User: The target is a DUF3284 domain-containing protein from Bacillota.

Target sequence: MKVSVELNVSDKEFYDVMMKSLQEELNHVSKKKLELKEGLKYKKKSTQRKGVGSEITVHIKRLVPNELYVATFNTAIDHTTISYKIDALNESKIKVTYEEVYENVSSQNVPAWRQKMAEKQSSKKAKKMFKEIEKFILNERSK

Starting antibody Fv, numbered sequentially along each chain: VH: QVQLVQSGAEVKKPGASVKVSCKASGYTSTDYTDHWVRQAPGQGLEWMGYIYSKGGYTKYNEKFKGKATMTSDTSASTAYMELSSLRSDDTAVYYCARELEFQEGLEYWGQGTTVTVSS VL: DIVMTQSPSTLSASVGDRVTITCKASQSVLSYLAWYQQKPGKAPKLLISDASTLQSGVPSRFSGSGSGTEFTLTISSLQPDDFATYFCQQYVTSPWTFGQGTKLEIK

This is the structural model for those sequences.
Amino acid sequence: MKVSVELNVSDKEFYDVMMKSLQEELNHVSKKKLELKEGLKYKKKSTQRKGVGSEITVHIKRLVPNELYVATFNTAIDHTTISYKIDALNESKIKVTYEEVYENVSSQNVPAWRQKMAEKQSSKKAKKMFKEIEKFILNERSK
Amino acid sequence: QVQLVQSGAEVKKPGASVKVSCKASGYTSTDYTDHWVRQAPGQGLEWMGYIYSKGGYTKYNEKFKGKATMTSDTSASTAYMELSSLRSDDTAVYYCARELEFQEGLEYWGQGTTVTVSS
Amino acid sequence: DIVMTQSPSTLSASVGDRVTITCKASQSVLSYLAWYQQKPGKAPKLLISDASTLQSGVPSRFSGSGSGTEFTLTISSLQPDDFATYFCQQYVTSPWTFGQGTKLEIK
């Protein structure tokens, strides 16, 4: 699943909000002080899955300031790679391309219609998230 | 569809400047990004940077900062790339290429402009 | 900068051959990879974007595959029109670097 959206914020503003949110997650899920960097691995509980096996291993793959964030989310049954590609269009406008690559380790033959429906839902969720980040940044500017 | 026509070949002496133009026709959108790509004789392609159609935002390959200046005149559908303080190793073909809004890859290319720097 | 390395640098082949050109990235470029064809004295022509998406008007004998750091361009049955130089380019992070090129020559 891949979606692109234009946002009326700078590349630095968007990237900094993402990094701040990620650092807050690290502080919450780990008693250790973890440094946010490429190669970092940490574990968290799924907000969408419950019970045994809801543990997610996050692996930070790429952190290129203002341009790229890549991470993997691995469980016992699946692997997901997410990426945020940020292209500046002007000093206060960007194009964000979000990609999510899903792989089910326990099942090799997921029906195409089911995969397509899941991608449509993920696409809607991603667009909503980007618009909320935009709204947050714009509110912070007016302060 | 879109055609990009570049200005003609230039022969310059070291230390001079040159300004290459790239005019688009057959296009109705105002949202696009113009890239500049260099190819020295017998060599590969080098990405120089891009300029966005609205507001003139530029991103340069660090190698060409201070050497190249990209500008645009959106009302004339024309992009410009100026090279300053020319040296013999600036001898190359310079291409403009256009990336349309939300499109991936450089779909439209100008014919190239040969810039020759010799004493 | 992400270095894009193509192999081979020169490839000799005959009409009808299946050829494969490899592009390797020094860091992951995910799927943000394009392939271009260039004939002598002409501008490059976009063949493939997003690693595997064939551009409109490009013959179906061309295909791209790969992700991350290794990519291939395949021509299933080489035609006379296909003798050219081929370039890969990453566009995930600036500078958007090209590979050094692969010259495909008639044997």

All structures and outcomes here are computed predictions, not laboratory measurements.

What does light-chain Y91F + T93H do?

Expert: The pair is predicted to be strongly deleterious, so the starting design remains the current lead. Light-chain Y91 originally makes a backbone hydrogen bond to target K85, while light-chain T93 rests against target V64 and L68. The candidate cannot be placed reliably on the target, and neither mutation can be blamed alone.

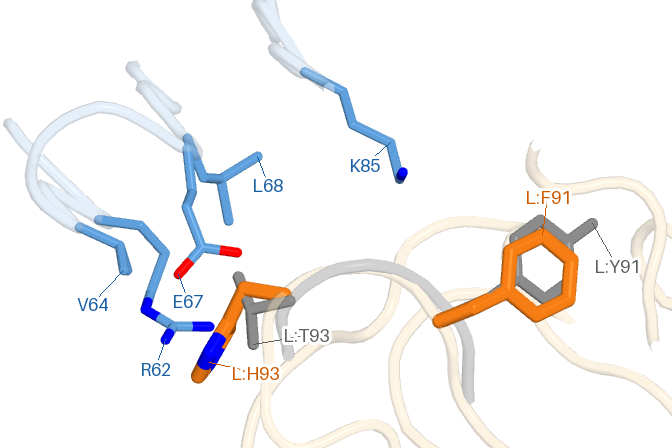
Light-chain Y91F + T93H near target V64, E67, L68 and K85, with old side chains gray, new ones orange and target residues blue. Here and below, any dashes link polar atoms that lie close in one sampled model; the text goes by what most predictions agree on, which may be fewer bonds.

User: What about light-chain S94G?

Expert: This is predicted to be neutral and is not kept. Glycine loses the side-chain hydrogen bond to target E67 but retains the backbone one, suggesting that the serine hydroxyl is dispensable. Elsewhere, heavy-chain Y57 gains contact with target E91.

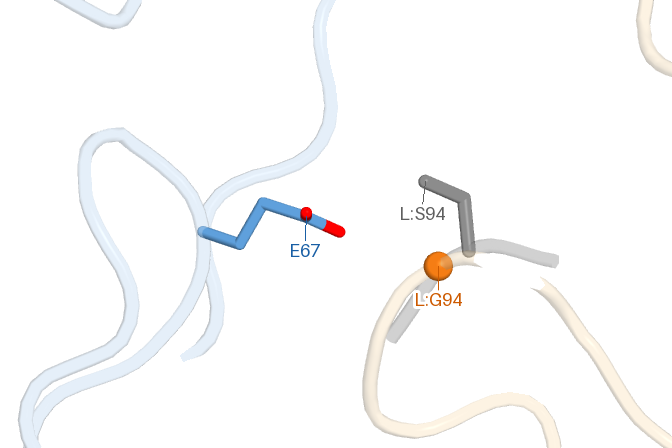
Light-chain S94G beside target E67.

User: How does heavy-chain F102L fare?

Expert: It is predicted to be beneficial and becomes the current lead. In CDR-H3, phenylalanine only grazes target E6, whereas leucine meets target L89 and makes a backbone hydrogen bond to target K95. Heavy-chain E101 gains a salt bridge to that lysine, and heavy-chain Q103 engages target K85 and D87, although heavy-chain E104 loses its bridge to target K2. The smaller side chain may let the loop settle better.

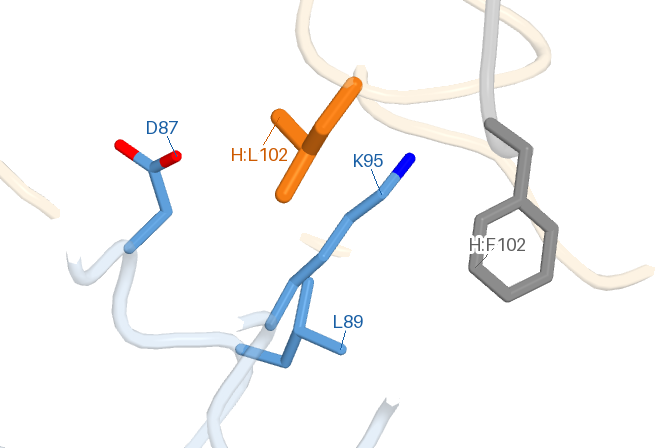
Heavy-chain F102L near target D87, L89 and K95, with the old binder laid onto the new pose.

User: And heavy-chain Y50E?

Expert: The prediction is strongly deleterious, so tyrosine stays. It hydrogen-bonds to the backbone of target A88, while the glutamate candidate has no dependable bound arrangement. Losing aromatic bulk or adding a negative charge here may be responsible.

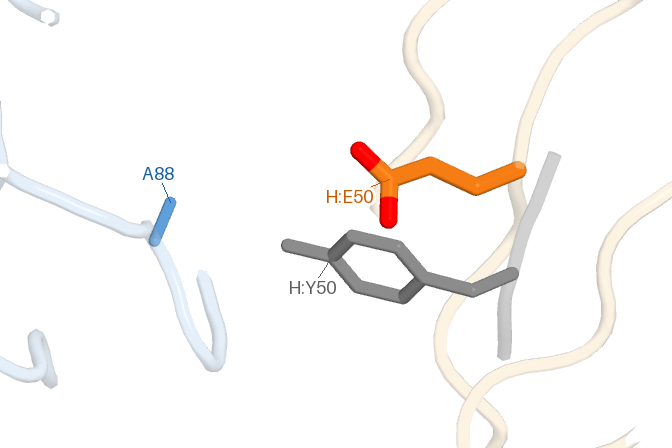
Heavy-chain Y50E beside target A88.

User: What happens with heavy-chain Y52R?

Expert: Predicted to be beneficial, it joins F102L in the current lead. Both side chains lie against target L89, but arginine also hydrogen-bonds to that residue's backbone. Its long stem and hydrogen-donating tip plausibly suit a hydrophobic side chain next to accessible backbone. A salt bridge also appears between heavy-chain K59 and target E67.

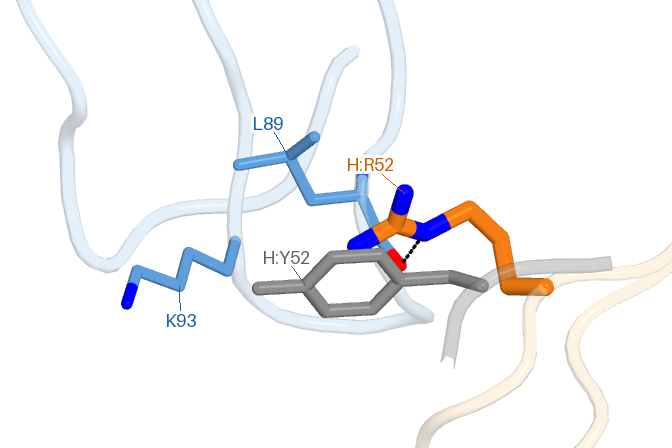
Heavy-chain Y52R with target L89 and K93.

User: What comes of heavy-chain G55S + light-chain T93V?

Expert: Together they are predicted to be beneficial, and both enter the current lead. Where glycine has no consistent partner, heavy-chain S55 hydrogen-bonds to the backbone of target L89 and touches target N90. Light-chain V93 keeps threonine's contacts with target V64, E67 and L68, and may better suit the two nonpolar ones.

The hydrogen bond to the backbone of target A88 passes from heavy-chain Y50 to heavy-chain R52. Heavy-chain L102 loses its contact with target L89 and its hydrogen bond to target K95. This candidate cannot separate the two mutations' contributions.

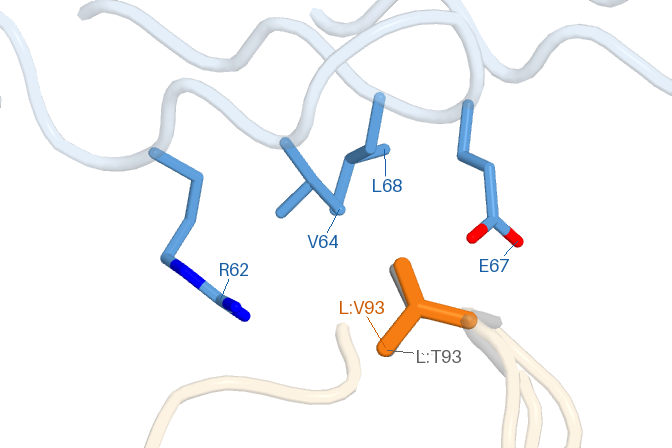
Light-chain T93V among target R62, V64, E67 and L68.

User: How about heavy-chain L102I?

Expert: The swap is predicted to be neutral, and leucine stays. Leucine leans on target K95, while isoleucine meets target D87 instead. Either medium-sized aliphatic side chain seems acceptable.

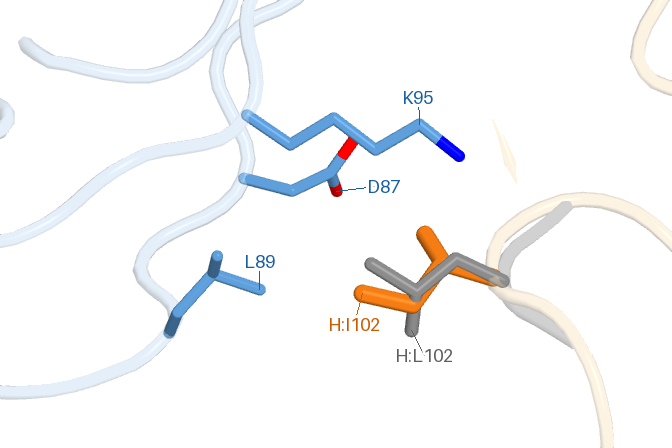
Heavy-chain L102I near target D87, L89 and K95.

User: What does heavy-chain Y50W do?

Expert: A neutral result is predicted, leaving the current lead unchanged. Both rings only brush target A88, and heavy-chain K59 loses its salt bridge to target E67. Given the glutamate result on an earlier lead, aromatic bulk may matter more here than any particular hydrogen bond.

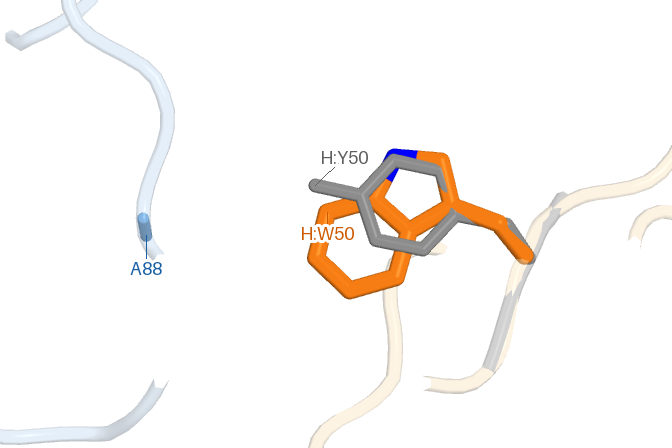
Heavy-chain Y50W beside target A88.

User: And heavy-chain R52W + light-chain L30W?

Expert: This combination is predicted to be strongly deleterious and is dropped. In the current lead, heavy-chain R52 engages target A88 and L89, and light-chain L30 sits against target V70. No trustworthy complex emerges with the tryptophans. Crowding is plausible, but it could arise at either site or both.

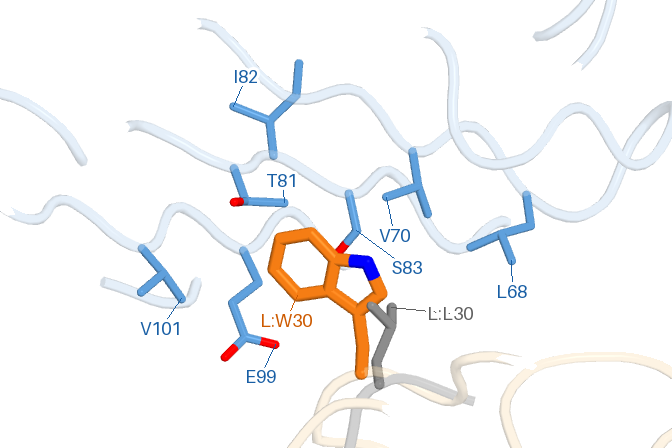
Light-chain L30W near target L68, V70, S83 and E99.

User: What is the effect of heavy-chain K59Y?

Expert: It is predicted to be deleterious, so lysine is retained. The salt bridge with target E67 gives way to a glancing tyrosine contact. Positive charge probably suits this spot, though heavy-chain Y50W loses the same bridge without penalty, so the bridge is an incomplete explanation.

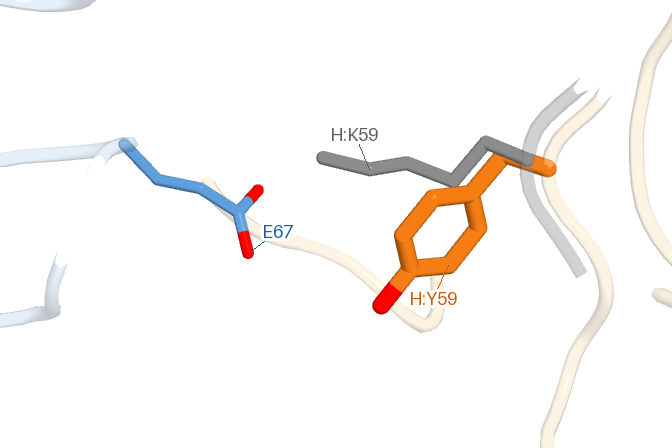
Heavy-chain K59Y beside target E67.

User: How does heavy-chain R52D compare?

Expert: This mutation is predicted to be deleterious and is set aside. Aspartate hardly reaches target L89 and cannot donate arginine's hydrogen bond to the backbone of target A88. Light-chain V93 also loses contact with target E67. Heavy-chain Y50 takes over the bond to A88, and light-chain Y32 and Y91 gain contacts, apparently without compensating.

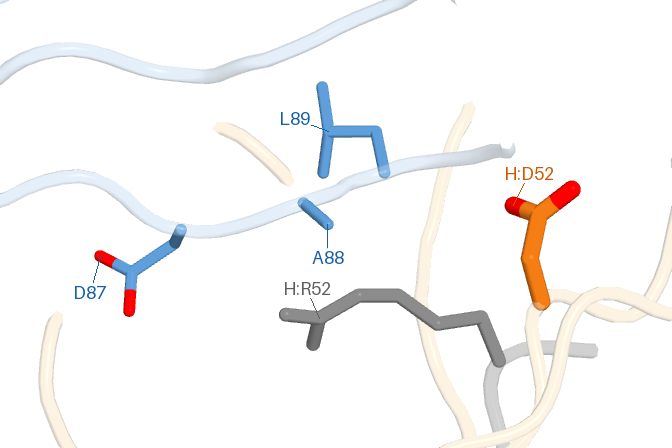
Heavy-chain R52D with target D87, A88 and L89.

User: What about heavy-chain S55D?

Expert: The predicted effect is deleterious, and serine stays. Aspartate hydrogen-bonds to target N90 but gives up serine's bond to the backbone of target L89, suggesting that a small donor fits better. Heavy-chain R52 cedes its bond with target A88 to heavy-chain Y50, and heavy-chain D31 comes near the similarly charged target E6. A restored bond from heavy-chain L102 to target K95 does not appear to offset this.

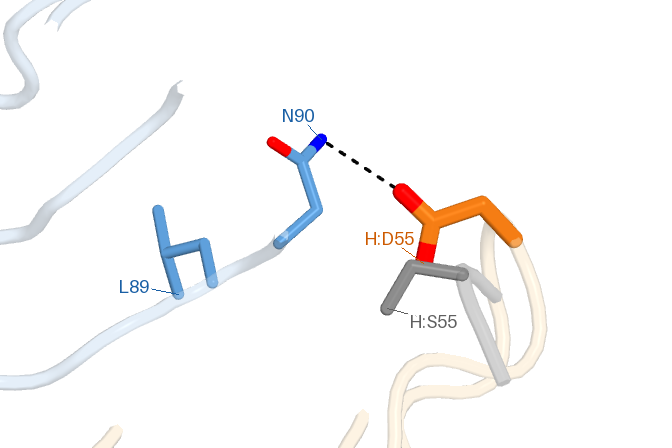
Heavy-chain S55D beside target L89 and N90.

User: What happens with light-chain Y32E?

Expert: It is predicted to be deleterious, so the current lead stands. Tyrosine lies against target K85, whereas glutamate forms salt bridges with target K2 and K85, and light-chain Y91 gains a backbone hydrogen bond to the latter. These gains do not explain the outcome. Perhaps the ion pairs cannot repay the loss of the ring and the cost of shedding water.

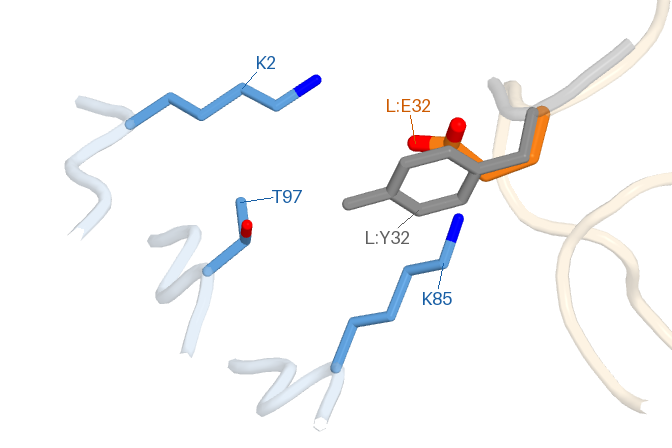
Light-chain Y32E among target K2, K85 and T97.

User: And light-chain Q27D?

Expert: This is predicted to be neutral and is not carried forward. Glutamine both touches and hydrogen-bonds to target R62, while aspartate only touches it, forming no salt bridge despite the opposite charge. That hydrogen bond seems to contribute little.

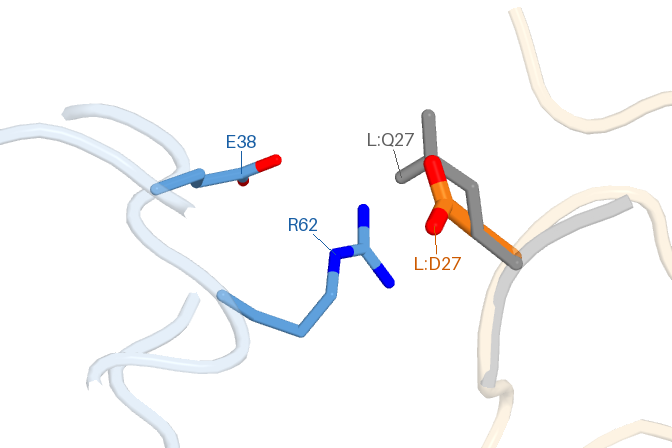
Light-chain Q27D near target E38 and R62.

User: What does heavy-chain R52Y do?

Expert: Returning to tyrosine is predicted to be deleterious, so arginine remains. Contact with target L89 survives, but this position's hydrogen bond to the backbone of target A88 does not. Heavy-chain Y50 picks it up, and heavy-chain E101 and L102 regain polar contacts with target K95. As with aspartate, gains elsewhere seem unable to replace arginine's combination of reach and backbone bonding.

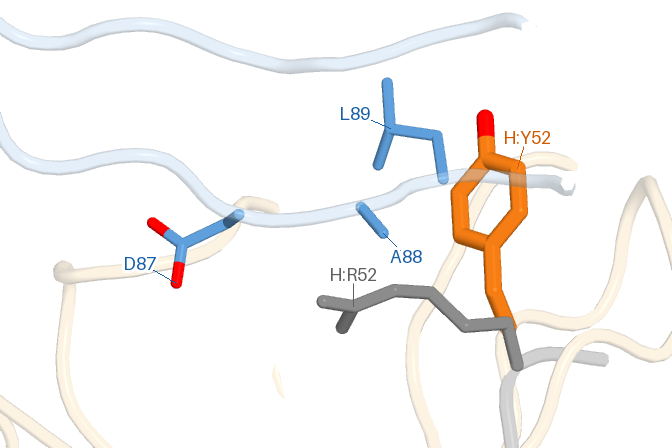
Heavy-chain R52Y with target D87, A88 and L89.

User: Which candidate is best overall, and what does this target want from a binder?

Expert: The best carries heavy-chain Y52R + G55S + F102L and light-chain T93V. Together these are predicted to be strongly beneficial relative to the start, with a confidently modelled interface.

Final sequence: VH: QVQLVQSGAEVKKPGASVKVSCKASGYTSTDYTDHWVRQAPGQGLEWMGYIRSKSGYTKYNEKFKGKATMTSDTSASTAYMELSSLRSDDTAVYYCARELELQEGLEYWGQGTTVTVSS VL: DIVMTQSPSTLSASVGDRVTITCKASQSVLSYLAWYQQKPGKAPKLLISDASTLQSGVPSRFSGSGSGTEFTLTISSLQPDDFATYFCQQYVVSPWTFGQGTKLEIK

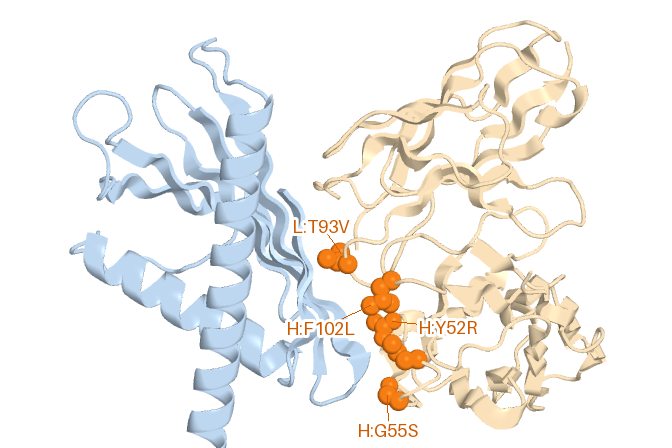
The whole final complex, with the target pale blue, the binder pale orange and side chains that differ from the start as orange spheres.

In the heavy chain, the predictions favor a CDR-H2 that follows target A88 to E91. It uses a long hydrogen-bond donor at 52 and a small one at 55, both reaching target backbone, with Y57 lying alongside. They also favor an aromatic residue at heavy-chain 50 and lysine at 59, facing target E67. In CDR-H3, leucine or isoleucine suits 102, while Q103 hydrogen-bonds to target D87 and T97.

In the light chain, nonpolar L30, V92 and V93 cover the patch formed by target V64, L68 and V70. Light-chain Y32 rests on target K85, and light-chain D50 pairs with target K2. The side-chain hydrogen bonds of light-chain Q27 and S94 appear optional.

The predictions disfavor acidic residues at heavy-chain 50, 52 and 55 and at light-chain 32, even where salt bridges form, as well as tyrosine at heavy-chain 52 or 59. They also argue against light-chain Y91F + T93H and heavy-chain R52W + light-chain L30W, each judged only as a pair.